Edits to a minibinder directed at a HicA family toxin

The starting design is a helical minibinder of 82 residues, modelled against an addiction module toxin of the HicA family. All structures and binding effects described here come from a model that predicts structure, and none from experiment.

Target sequence: MPKLPTISSKEVIRILRKIGFEYAPKRGKGSHLAFVKKDGDKTRLVIVPKRMDIPKGTLLAILDQAGLTKDEFIDLL

Starting design: GLSDEEEVAAILADAGEGRPSASEVYSLAQQAFRAGSALTARRLAEDVLREHPDDREVVRRARRLLRYLAAFPNDPEGFRDQ

The two are predicted to dock like this:
């Protein structure tokens, strides 16, 4: 099984910003934050729940949408 | 300028505290799909099923979106929200 450490929204936000995502306050809802990055002619939209411990399935989905592998994410921690 | 830690803290403080409703999560799934972010759309639709199972109307819509995403992940314009 893949071994990801326990990750909070704080770490995800820091890493998304580091790879060029910008916080989009008007695209989120409540405790669900939206981040956007231009990717050619399209916009990548990633939704991050405000959590101290993001479920691993949600984290993996966020990484895929951000264009990050698990290894790249770990290297950026 | 602000340090990276200060910027992240400001973002977290700006975000709301309220858990979004089933309809709001579904709306976010639709926005993600229209933006071309099918994986985000799929995760959010699955969140509706998992976290809001008693909201039958929104669950029905989320399941319909999931079926569509499985067949046509790159064609959001063909999805009818009915």
């Amino acid at each position: 099984m893949p071994k990801l450490p326990t990750i909070s929204s704080k770490e995800v936000i820091r890493i998304l910003r580091k790879i060029g995502f910008e916080y989009a306050p008007k695209r989120g809802k409540g405790s669900h934050l939206a981040f956007v990055k231009k990717d050619g002619d399209k916009t990548r939209l990633v939704i991050v729940p405000k959590r101290m411990d993001i479920p691993k399935g949600t984290l993996l989905a966020i990484l895929d949408q951000a264009g990050l592998t698990k290894d790249e994410f770990i290297d950026l921690l | 300028g602000l340090s990276d830690e200060e910027e992240v803290a400001a973002i977290l403080a700006d975000a709301g505290e309220g858990r979004p409703s089933a309809s709001e999560v579904y709306s976010l799934a639709q926005q993600a799909f229209r933006a071309g972010s099918a994986l985000t759309a799929r995760r959010l639709a699955e969140d509706v099923l998992r976290e809001h199972p008693d909201d039958r109307e929104v669950v029905r819509r989320a399941r319909r979106l999931l079926r569509y995403l499985a067949a046509f992940p790159n064609d959001p314009e063909g999805f009818r929200d009915q």

The binder's first helix rests its hydrophobic side chains around target Ile13, while its acidic residues pair with target Arg17. The following loop forms backbone hydrogen bonds with target Gly30 and Ser31. The second helix lies against target Lys29, His32 and Ile47, and the start of the third meets both the target strand carrying Leu45 and the helix carrying Gln65. Each round is compared with the reference, the best design up to that point, which is initially the starting design.

Round 1. R43Y, in the binder's third helix, leaves predicted binding about the same. Arg43 hydrogen-bonds to the backbone of target Gly57 and lies against Gly57 and Thr58. Tyrosine gives up that bond and contacts target Thr58 and Ala61, while binder Leu12 loses its packing against target Lys50. The gains and losses may roughly cancel, and the edit is not kept.

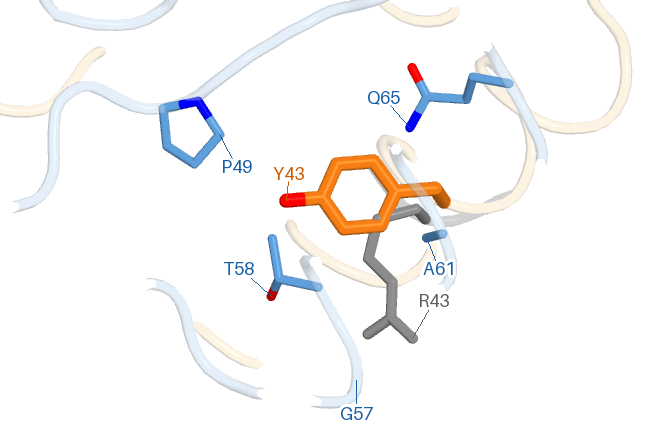
R43Y beside target Gly57, Thr58 and Ala61, with the old side chain in gray, the new one in orange and target residues in blue. In every panel, a dashed line is a polar contact in that particular model; the discussion ignores those that don't recur across predictions.

Round 2. With G18S, in the loop after the binder's first helix, the modelled interface improves. Serine retains the backbone pairing that glycine makes with target Ser31 and adds a further hydrogen bond to that residue. This bond, perhaps helped by serine's less flexible backbone, may steady the loop. Ser18 enters the reference.

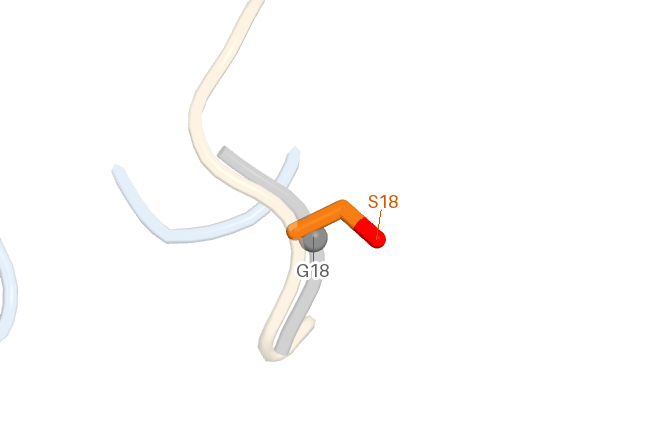
G18S, with no target residue near enough to be drawn.

Round 3. G16Y in the same loop and T40N in the third helix together make predicted binding much weaker. In the reference, Gly16 pairs with the backbone of target Gly30, while Thr40 hydrogen-bonds to target Leu45 and Gln65 and touches Ile47. The variant cannot be placed reliably on the target, so its contacts are unknown and the loss cannot be assigned to either edit. Both are dropped.

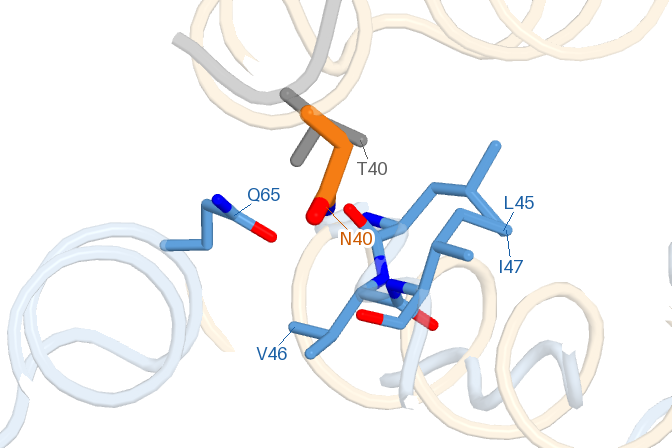
T40N, with the variant laid onto the earlier design's pose, near target Leu45, Val46, Ile47 and Gln65.

Round 4. The calculation strongly disfavors I11L in the first helix combined with Q31D in the second. Binder Ile11 sits on a hydrophobic patch formed by target Ile13, Tyr23 and Phe35, whereas Gln31 only grazes target Arg27 and Leu45. No dependable arrangement emerges for the variant. Leucine's different branching could spoil the fit, or aspartate could destabilize its helix, but the round does not separate these possibilities. Neither edit is kept.

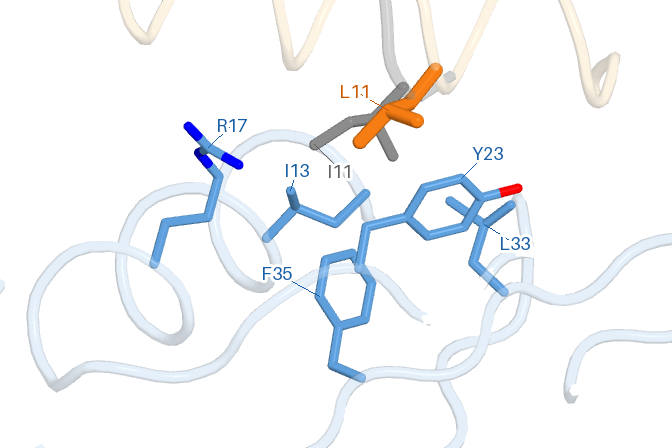
I11L among target Ile13, Tyr23, Leu33 and Phe35.

Round 5. G16A, made alone in the binder loop, is expected to hurt binding severely. Glycine here bonds to target Gly30 backbone to backbone, and adding just a methyl group leaves the binder's placement uncertain. The loop may need a conformation or a close approach that glycine allows most easily. Gly16 stays.

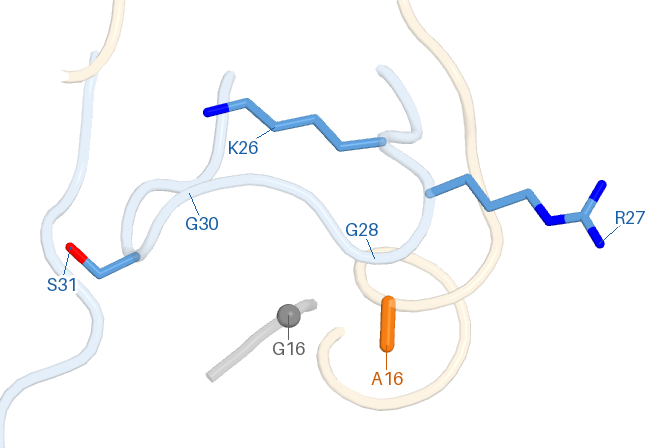
G16A beside target Arg27, Gly28, Gly30 and Ser31.

Round 6. The modelled interface deteriorates sharply with T40Y, in the third helix. Thr40 hydrogen-bonds to target Gln65 and the backbone of Leu45; tyrosine bonds instead to the backbone of Ile47 and reaches Ala61. Its binder neighbors also lose contacts: Ser37 its bond to target Leu45, Arg43 its packing with Ala61, and Leu44 its packing with Ile47. The ring seems too bulky for this junction of strand and helix, and threonine is retained.

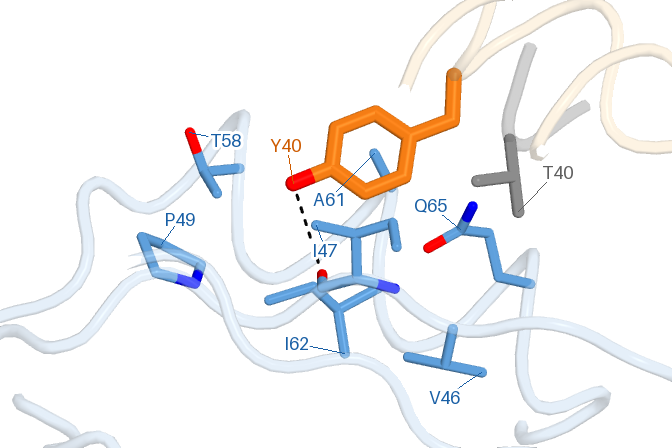
T40Y near target Ile47, Ala61, Ile62 and Gln65.

Round 7. Predicted binding is stronger with A38P, at the start of the third helix. Neither alanine nor proline makes a lasting contact with the target, and binder Ile11 loses its contact with target Phe35, so the contacts do not explain the gain. Proline is often well suited to the first turn of a helix and may stiffen the segment between binder Ser37 and Thr40. Pro38 joins Ser18 in the reference.

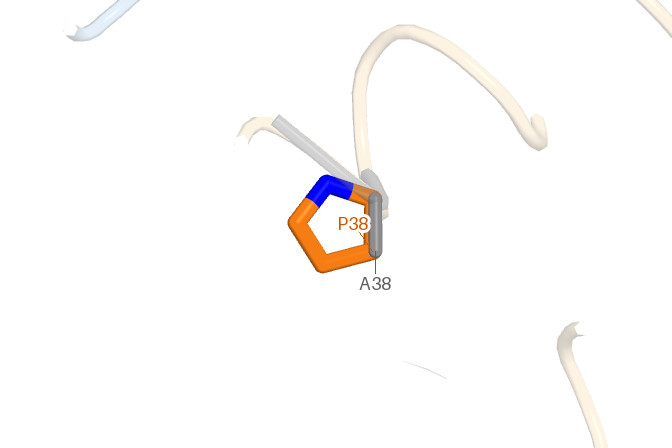
A38P, with no target residue close enough to appear.

Round 8. L28Y, in the second helix, is strongly disfavored by the calculation. Leu28 nestles among target Gly28, Lys29, His32 and Ile47, where a loop meets the strands. With tyrosine the model finds no trustworthy binding position, suggesting that the space cannot accommodate an aromatic ring. The reference is unchanged.

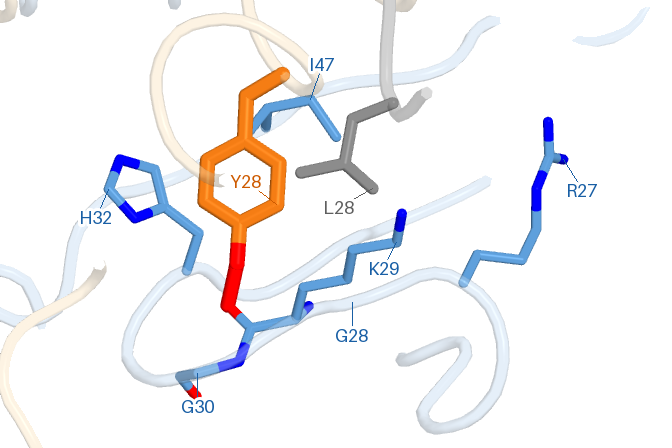
L28Y among target Gly28, Lys29, His32 and Ile47.

Round 9. V8D, in the first helix, gives weaker predicted binding. Valine contacts target Lys10, Ile13 and Arg14; aspartate lets go of Lys10 and forms a salt bridge with Arg17. Binder Asp4 meanwhile loses its own bridge to that arginine, although binder Ile11 gains contact with target Arg17 and Phe35. The new charge probably just replaces an existing ion pair while putting a polar group against target Ile13. Val8 is retained.

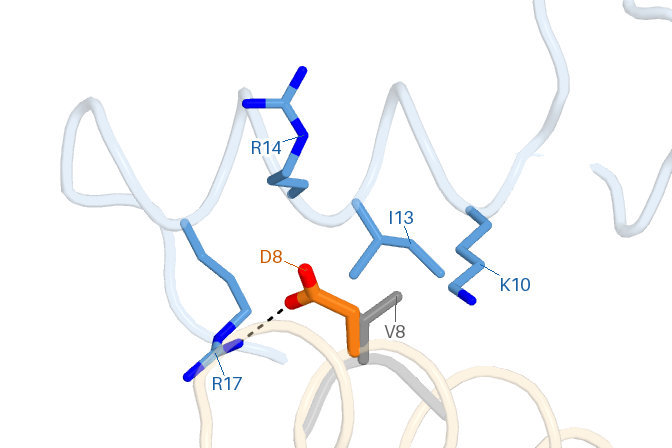
V8D facing target Lys10, Ile13, Arg14 and Arg17.

Round 10. R43K, in the third helix, makes no appreciable difference to predicted binding. In the current reference, Arg43 hydrogen-bonds to target Gln65 and the backbone of Ile47 and rests against Ala61. Lysine keeps the contact with Ala61 but bonds to target Thr58 instead. The site appears to offer a long side chain alternative partners of similar value, and the reference stands.

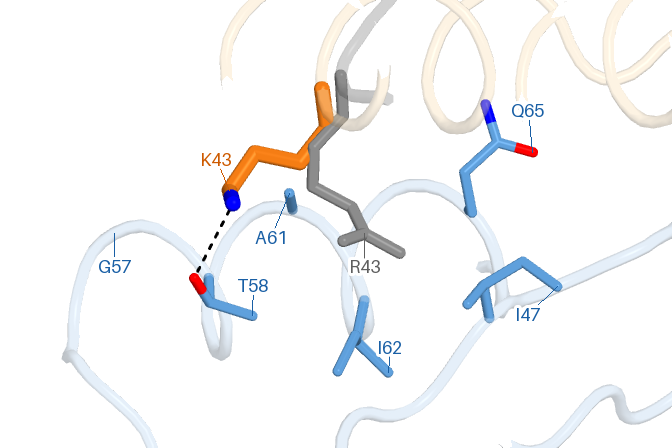
R43K near target Ile47, Thr58, Ala61 and Gln65.

Round 11. The loop edit G16K makes predicted binding far weaker. Lysine preserves the backbone bond to target Gly30 and also packs against it. Elsewhere, binder Ile11 gains contact with target Phe35 and binder Arg43 with target Gly57, while binder Thr40 loses its bond to target Leu45. These shifts hardly explain so large a loss. Taken with G16A, the result suggests that glycine's backbone freedom matters, and the edit is discarded.

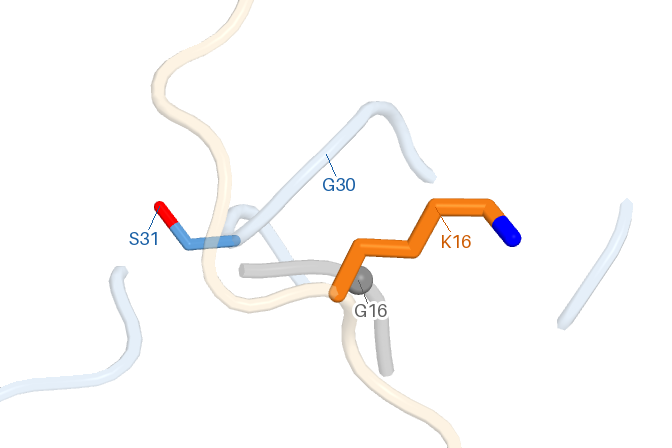
G16K beside target Gly30 and Ser31.

Round 12. S37Q, in the loop before the third helix, is expected to hurt greatly. Ser37 hydrogen-bonds to the backbone of target Thr43 and Leu45. Glutamine merely brushes these residues and target Arg44 and Gln65, and a regained contact between binder Ile11 and target Phe35 does not compensate. A short hydroxyl side chain probably meets the strand edge at a distance that the longer amide overshoots. Serine stays.

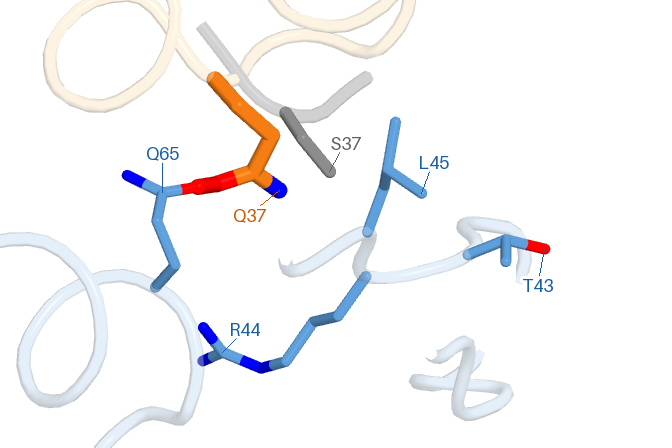
S37Q alongside target Thr43, Arg44, Leu45 and Gln65.

Round 13. With Q31E in the second helix and R43Y in the third, the modelled interface improves greatly. Glu31 loses glutamine's hydrogen bond to the backbone of target Arg27 and only skims Arg27 and Leu45, though its charge may suit that basic region. Tyr43 keeps arginine's bond to the backbone of target Ile47, gives up Gln65, and lays its ring against Thr58, Ala61 and Ile62. Binder Ser37 and Leu39 gain interactions with target Gln65, and binder Thr40 shifts its packing from Gln65 to target Val46. Because R43Y alone is neutral in an earlier background and Q31E is not tested alone, neither can take sole credit. Both enter the reference.

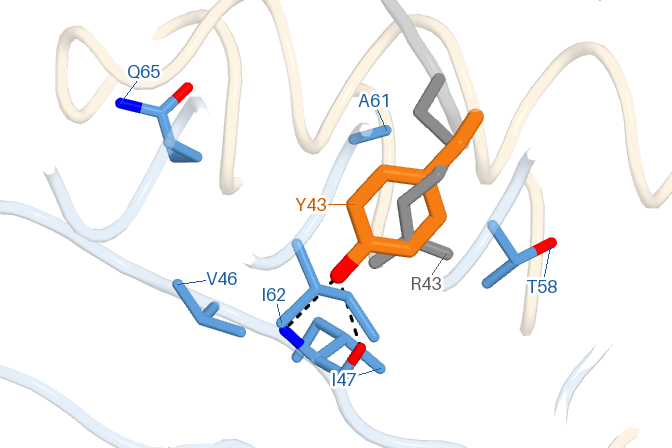
R43Y among target Ile47, Thr58, Ala61 and Ile62.

Round 14. Predicted binding is much weaker after I11Y, in the first helix. Isoleucine fits against target Ile13, Tyr23 and Phe35, whereas the tyrosine variant has no reliable placement. A patch already lined with aromatic rings may lack room for another with a polar tip. Ile11 is kept.

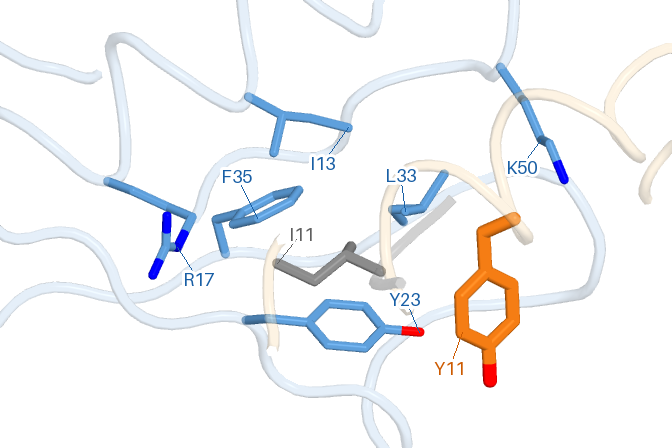
I11Y, with the variant superimposed on the earlier design's pose, near target Ile13, Tyr23 and Phe35.

Round 15. The calculation is essentially indifferent to the loop edit S18E. Glutamate makes the same backbone hydrogen bonds with target Ser31 as serine does, which suggests that this position works mainly through its main chain. The reference keeps Ser18.

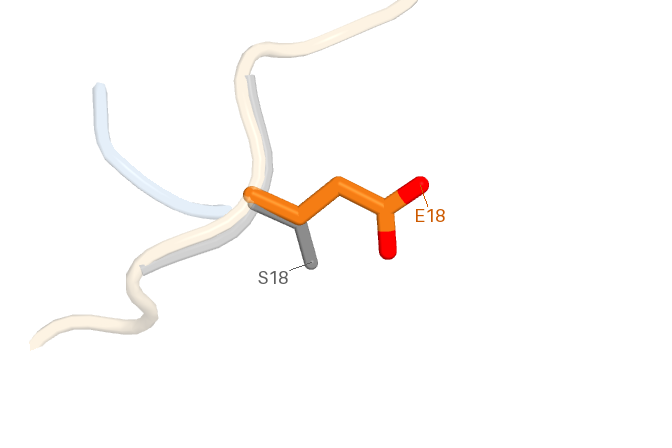
S18E, with no target residue within drawing distance.

Round 16. L28F, in the second helix, causes the modelled interface to deteriorate severely. Leucine's fit against target Gly28, Lys29, His32 and Ile47 gives way to a complex too uncertain to interpret. Since phenylalanine fares like tyrosine, the likely obstacle is the size and flat shape of the ring rather than the hydroxyl. Leucine remains.

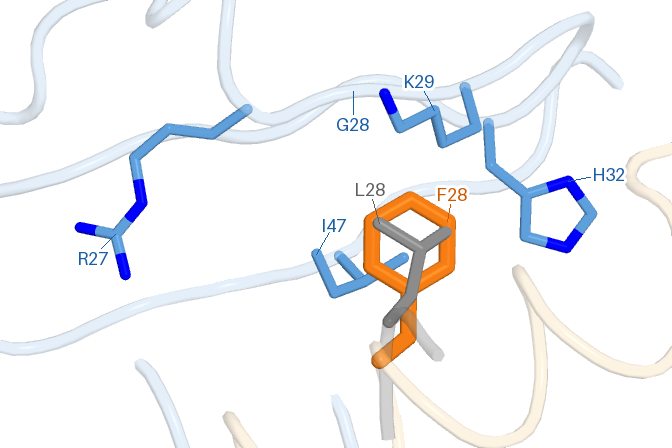
L28F beside target Gly28, Lys29, His32 and Ile47.

Round 17. T40H and D47N, both in the third helix, are together strongly disfavored. His40 exchanges threonine's hydrogen bonds with target Leu45 and Gln65 for a bond to the backbone of Ile47, and reaches Ala61 and Ile62. Asn47 loses aspartate's faint contact with target His32. Binder Leu39 parts from target Gln65, and binder Ser37 trades packing with Leu45 for a bond to Gln65, while binder Glu31 settles against Leu45. The resemblance to T40Y points to crowding at position 40, although D47N may contribute. Neither is carried forward.

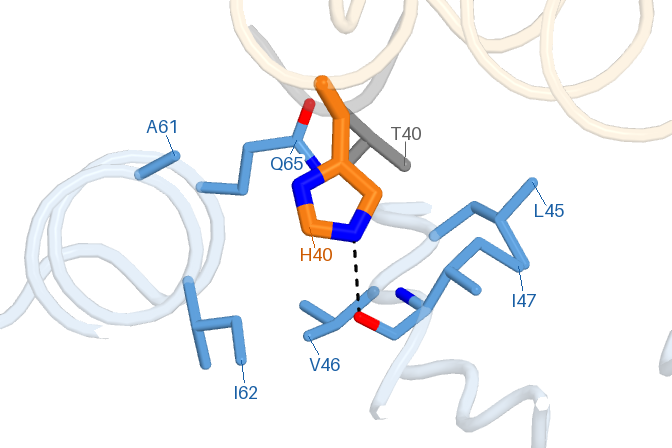
T40H near target Leu45, Ile47, Ala61, Ile62 and Gln65.

Round 18. E7D, in the first helix, leaves predicted binding essentially unchanged. Aspartate keeps both the packing and the salt bridge that glutamate makes with target Arg17, presumably because the flexible arginine can meet either acid. Glu7 stays in the reference.

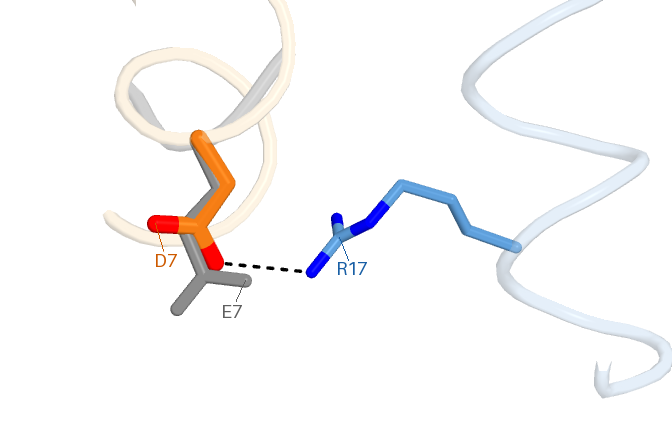
E7D beside target Arg17.

The best design overall is the reference established in round 13. It carries G18S, Q31E, A38P and R43Y, its interface is modelled with confidence, and its predicted binding is far stronger than that of the starting design.

Final design: GLSDEEEVAAILADAGESRPSASEVYSLAQEAFRAGSPLTARYLAEDVLREHPDDREVVRRARRLLRYLAAFPNDPEGFRDQ

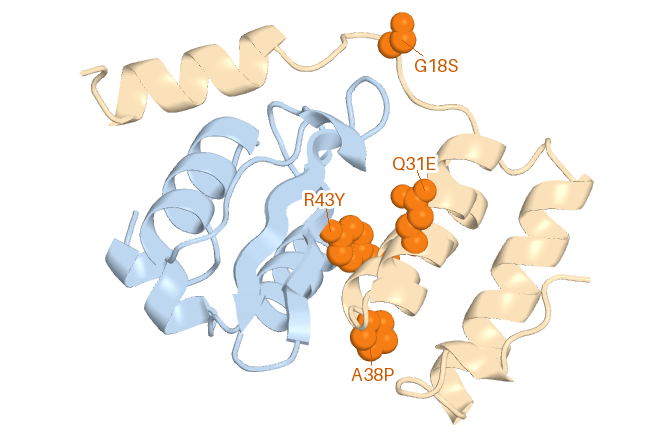
The final complex, with the target in pale blue, the binder in pale orange and the side chains that differ from the start as orange spheres.

Against this target, the predictions favor aliphatic side chains at the binder's main packing sites: Val8 and Ile11 around target Ile13, and Leu28 against target His32 and Ile47. They favor glycine at binder position 16, beside target Gly30, and the short hydroxyl residues Ser37 and Thr40 along the backbone of target Leu45. Either acid serves at position 7 opposite target Arg17, and either serine or glutamate at position 18 opposite target Ser31. Proline is favored at position 38, away from direct contact, as is the combination of Glu31 near target Arg27 with Tyr43 against the target helix bearing Ala61. The changes to avoid, as computed, are aromatic rings at binder positions 11, 28 and 40, aspartate at 8, a longer side chain such as glutamine at 37, and replacement of the glycine at 16.